Side-chain changes in a minibinder against bacterial thiamine phosphate synthase

The target was bacterial thiamine phosphate synthase: MSLLRPGLYGIADSGFGDPVVLGRLLLSAGAVAVQLRCKGWGQDDVAAALRALRGPCREAGVPLIVNDYAALAGLCDGVHLGQGDGAFPPSARVRGRSTHSLEDLAAAEAEGVDYVGFGPVYGTTTKPDARSRRGVEALADVCAAARAPVVAIGGITLNRREEVFAAGARCVAVISGVFGAGDPWAAARGFGR

The starting design was a 63-residue minibinder: NVKWEELSPKKKRQLRTLGKIFDKHMKSFEKKVKKYGLEAVLSAHMRYMKFAMDTAYEIVYGP

Nothing here was measured: the structures were predicted, and every binding outcome was inferred from them.

Round 1 made I59M in the binder's second helix, where I59 only grazed target V21. Compared with the starting design, the variant was expected to be a much weaker binder, and it was dropped. M59 did settle against V21, so added contact was not enough. The position may prefer the compact, branched shape of isoleucine.

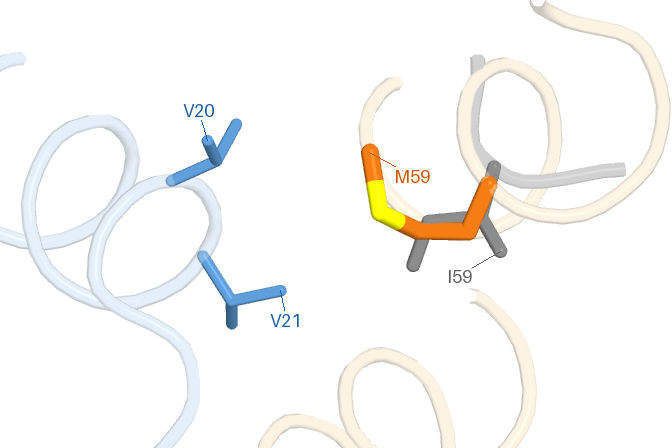
I59M beside target V20 and V21, with the old side chain in gray, the new one in orange and target residues in blue. The close-ups each come from a single predicted structure, whose polar contacts are dashed; the text follows the consensus of the predictions, so the two can differ.

Round 2 tried K32Y in the first helix, replacing a lysine that lay against target D183 and formed a salt bridge with it. Predicted binding was essentially unchanged, and the change was not kept. Y32 had no lasting contact with the target, which suggested that the salt bridge was dispensable.

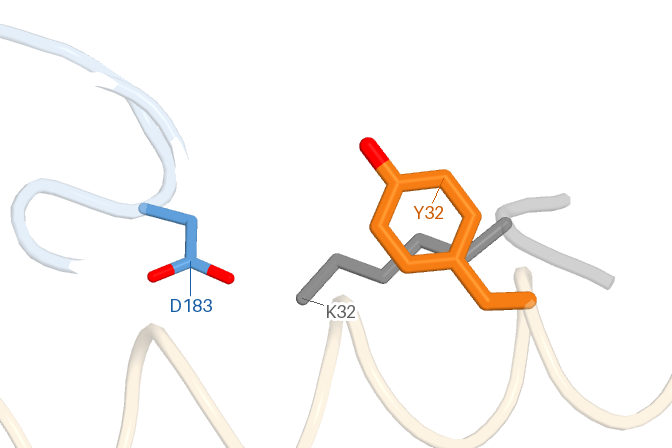
K32Y shown with target D183.

Round 3 introduced Q14M at a first-helix position resting on target D18 and V21. The variant was expected to bind about as well as the starting design, which remained the best design so far. M14 kept both contacts and reached target V20, apparently filling the same space without a useful gain.

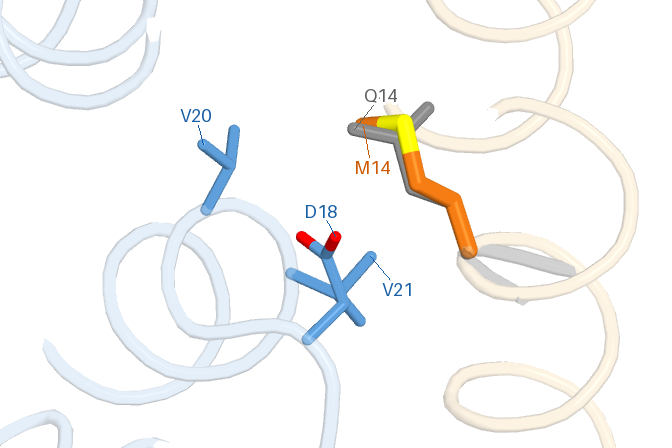
Q14M near target D18, V20 and V21.

Round 4 combined H25N/K32N. Both original residues engaged target D183, H25 through a hydrogen bond and K32 through its salt bridge. The pair was predicted to diminish binding sharply and was discarded. The asparagines only brushed D183, although binder S28 gained a hydrogen bond to it. Since K32 had already proved replaceable, losing H25 was the likelier cause.

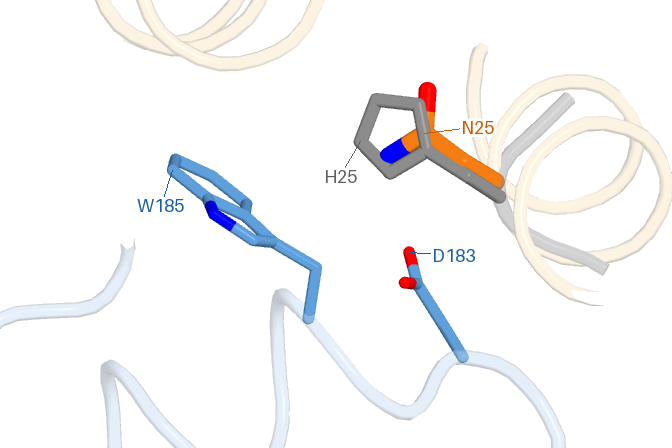
H25N with target D183 and W185.

Round 5 made R13L/K24S in the first helix, where R13 lightly touched target D18 and K24 lay along target G182 and P184. The result was expected to be a much weaker binder and was set aside. L13 met D18, but S24 scarcely reached the target, and binder K32 lost its packing against target D183. Either the shortened side chain at 24 or a hydrocarbon beside the acidic D18 could have been responsible.

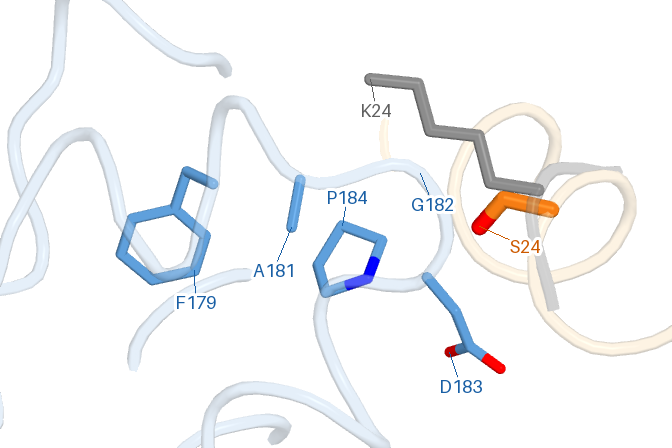
K24S beside target F179 and A181 through P184.

Round 6 changed both helices with L18E/Y48H. Binder L18 had rested on target V21, and Y48 on target W185. A large loss of binding was predicted, so neither change was kept. The variant could not be placed reliably on the target, leaving its contacts unknown. A charge against valine and a smaller, more polar ring against tryptophan were both plausible liabilities.

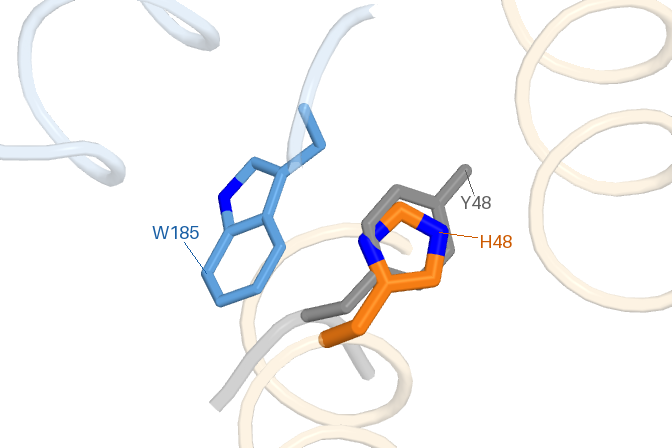
Y48H near target W185, with the variant overlaid on the earlier design's pose.

Round 7 paired K32N/E58H, replacing the salt-bridge partner of target D183 and a second-helix glutamate that just reached target R24. This variant was expected to be a weaker binder and was dropped. N32 kept only a faint contact with D183, while H58 leaned on R24. Binder S28 gained a hydrogen bond to D183, and binder F51 met target W185. These gains did not explain the decline, though removing a negative charge near R24 might have.

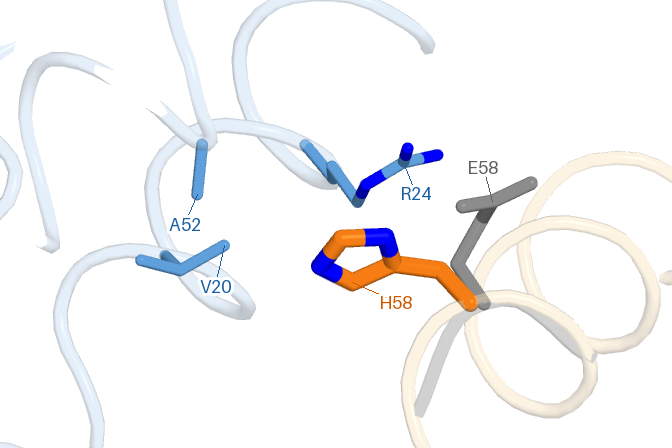
E58H with target V20, R24 and A52.

Round 8 tested A44Y/E58Q in the second helix, where A44 had marginal contact with target W185 and E58 with target R24. The changes were predicted to diminish binding and were not retained. Y44 pressed against W185, while Q58 stayed at the fringe of R24. Both rounds that removed E58 had fared poorly, hinting that its charge helped, but neither isolated it.

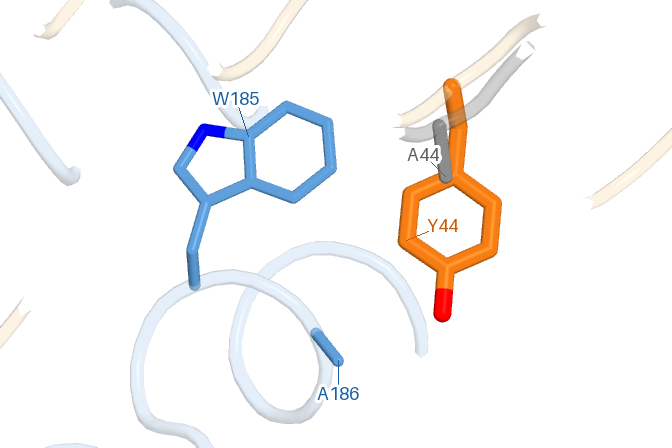
A44Y beside target W185 and A186.

Round 9 made I59Y, returning to the isoleucine that skimmed target V21. The variant was expected to be a far weaker binder and was rejected. No dependable binding arrangement emerged. Together with the methionine result, this suggested that the position tolerated longer or bulkier side chains poorly, perhaps because of packing within the binder itself.

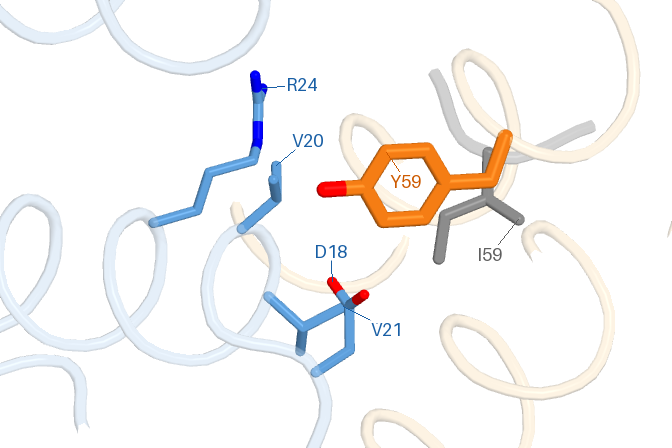
I59Y with target D18, V20, V21 and R24.

Round 10 introduced F51L in the second helix, where the phenylalanine sat against target R24, L25 and S28. This single change was predicted to diminish binding greatly, and F51 stayed. The modelled placement of the binder became uncertain. Leucine is also hydrophobic, so this stretch of target helix probably needed the breadth of the aromatic ring.

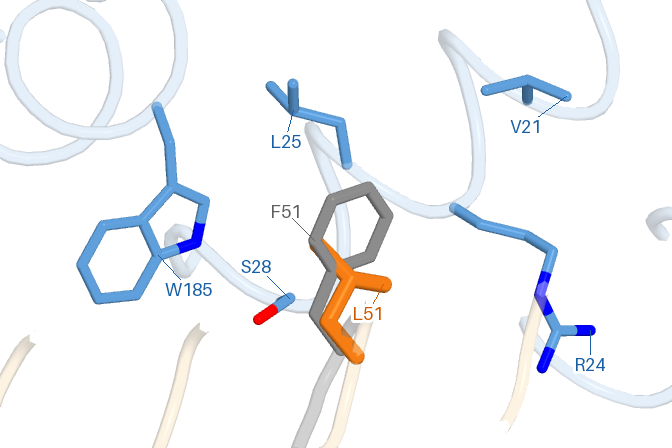
F51L among target V21, R24, L25, S28 and W185.

Round 11 combined I21H/F51S. Binder I21, in the first helix, touched target L25, while F51 covered target R24, L25 and S28. The pair was expected to give a much weaker binder and was discarded. The complex was too uncertain to read contacts from. Both changes made hydrophobic partners of L25 polar, a likely penalty, although losing F51 might have sufficed.

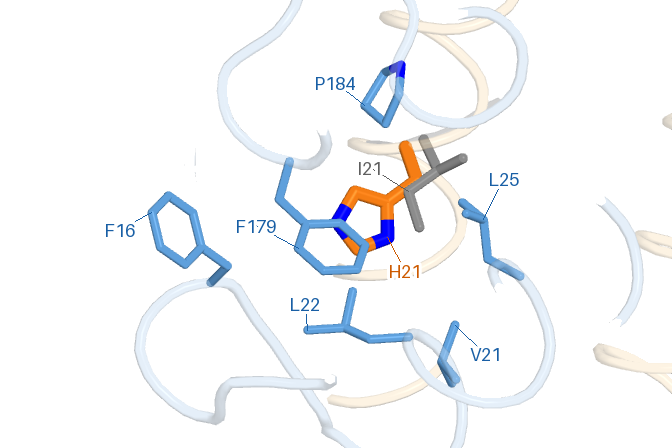
I21H near target V21, L22, L25 and F179, with the variant superimposed on the earlier design's pose.

Round 12 tried F51M/D54S, changing the same phenylalanine and a nearby aspartate that grazed target R24. Predicted binding fell steeply, and the pair was dropped. M51 held target L25 and S28 but lost R24, and binder T55 came away from target V21. S54 formed a hydrogen bond to R24, which apparently could not make up for the missing ring, the missing charge or both.

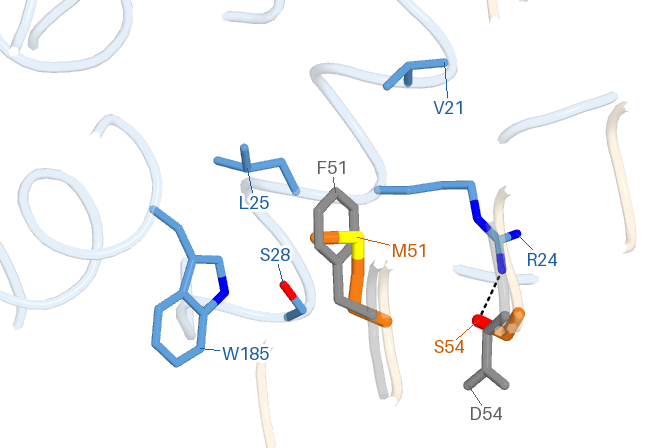
F51M/D54S with target V21, R24, L25, S28 and W185.

Round 13 made Q14L/I59Q, where Q14 had lain against target D18 and V21 and I59 had brushed V21. The variant was expected to be a much weaker binder and went no further. L14 preserved the old contacts, but Q59 rested on target V20 and binder T55 lost V21. Suspicion fell mainly on I59Q, since position 14 had accepted methionine whereas position 59 had accepted no substitute.

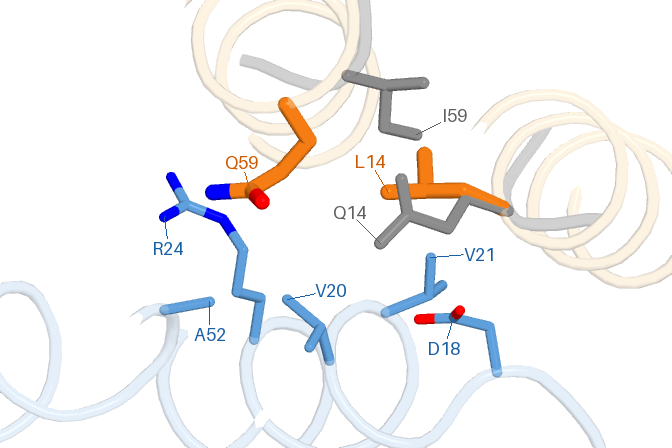
Q14L/I59Q near target D18, V20, V21 and R24.

Round 14 tested K24V/Y48I, replacing the lysine against target G182 and P184 and the tyrosine against target W185. Together they were predicted to diminish binding severely, leaving the starting design as the best design so far. V24 touched target D183 instead, while I48 still met W185. Short, branched side chains may have lacked the lysine's reach or the tyrosine's flat face.

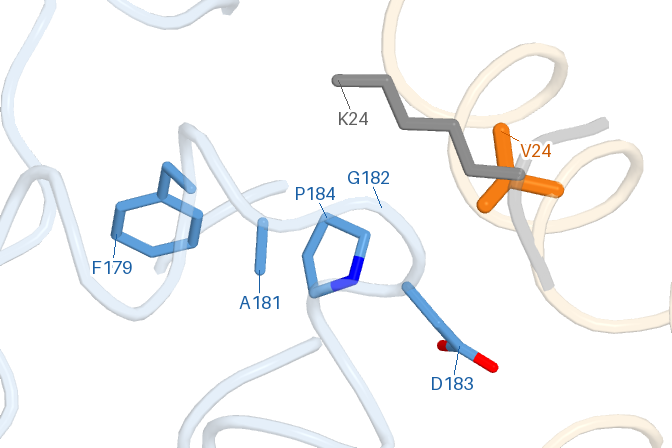
K24V alongside target G182, D183 and P184.

Round 15 introduced A40R at a second-helix position with no persistent target contact. The change was predicted to boost binding greatly, and the variant became the best design so far. R40 made no persistent contact either. Elsewhere, binder S28 gained packing and a hydrogen bond with target D183, while binder K32 lost its packing and salt bridge there. The contacts did not clearly explain the gain, since that hydrogen bond had also appeared in rejected variants. An indirect effect on helix positioning or electrostatics was possible.

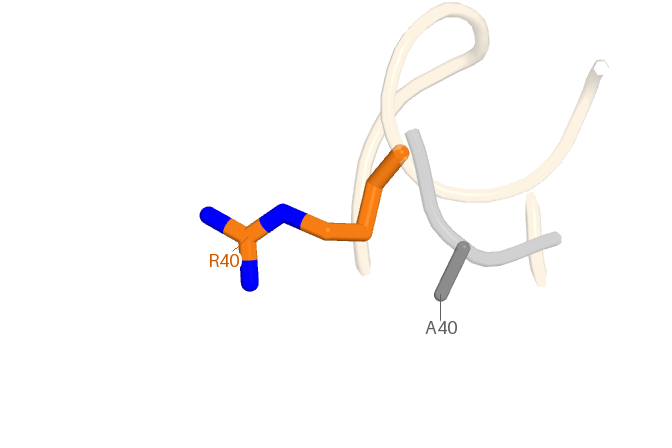
A40R, with no target residue near enough to be drawn.

Round 16 added R47K/I59Q to the A40R design. Binder R47 lay on target W185, close to the like charge of target R189, and I59 grazed target V21. Against the best design so far, this was expected to be a much weaker binder, and both additions were dropped. No reliable pose was found. Lysine preserved the positive charge, and the earlier results at position 59 made I59Q the likelier cause.

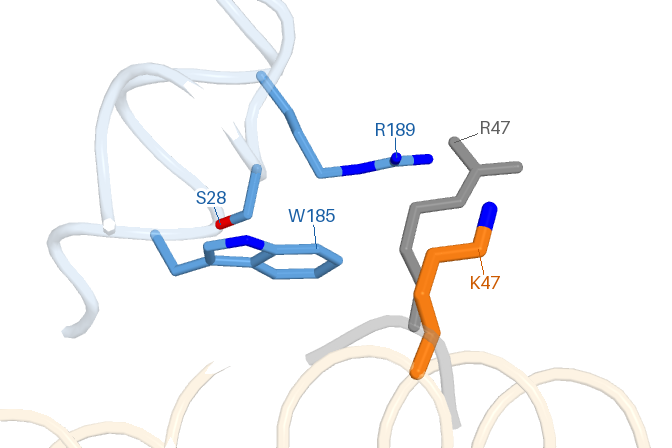
R47K with target S28, W185 and R189, the variant overlaid on the earlier design's pose.

Round 17 made R47M/Y48F, also on the A40R design. Both old residues rested on target W185, with R47 near the positive target R189. The pair was predicted to boost binding and was kept. M47 packed against both W185 and R189, and F48 maintained the aromatic contact with W185. Relief of charge repulsion was a plausible reason, but its effect could not be separated from that of removing the tyrosine hydroxyl.

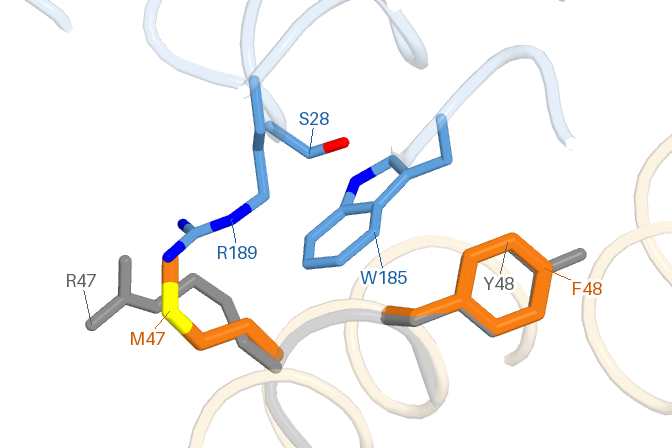
R47M/Y48F beside target S28, W185 and R189.

The best design overall carried A40R/R47M/Y48F and was expected to be a much stronger binder than the starting design, with a confidently predicted interface.

Its sequence was: NVKWEELSPKKKRQLRTLGKIFDKHMKSFEKKVKKYGLERVLSAHMMFMKFAMDTAYEIVYGP

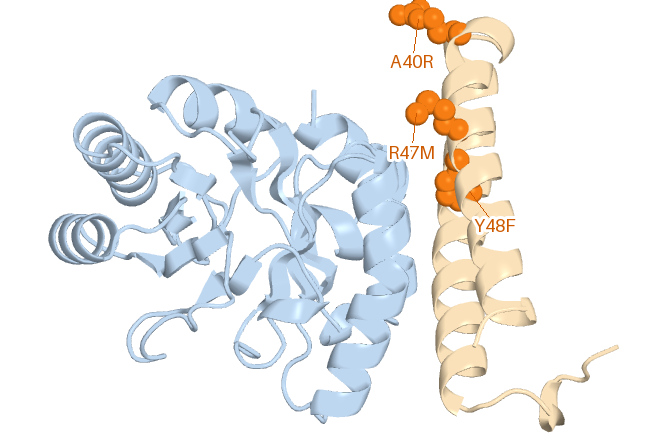
The final complex, with the target in pale blue, the binder in pale orange and side chains that differ from the start as orange spheres.

The predictions favored a binder that covered the target helix from V21 to S28 with largely hydrophobic side chains. Binder T17, L18, I21, F51 and T55 did this, with T17 also hydrogen bonding to the backbone of target D18 and T55 to target R24. The clearest need was phenylalanine at binder position 51. At the edges, binder E58 lay against target R24, and binder R13 and Q14 made polar contacts with target D18, though position 14 also accepted methionine.

Around target W185, the predictions favored binder A44, an uncharged M47 and an aromatic F48. The neighboring target stretch from G182 to P184 suited a long side chain at binder position 24 and hydrogen bonding from binder H25 and S28, while the K32 salt bridge was optional. Most of these preferences rested on paired changes or modelled contacts and remained tentative.

Single changes supported arginine at binder position 40 and isoleucine at 59, despite little or no target contact. The predictions argued against replacing I59 or shrinking F51 and, less directly, against polar substitutes at binder L18 and I21, neutralizing binder E58, or leaving a positive charge beside target R189.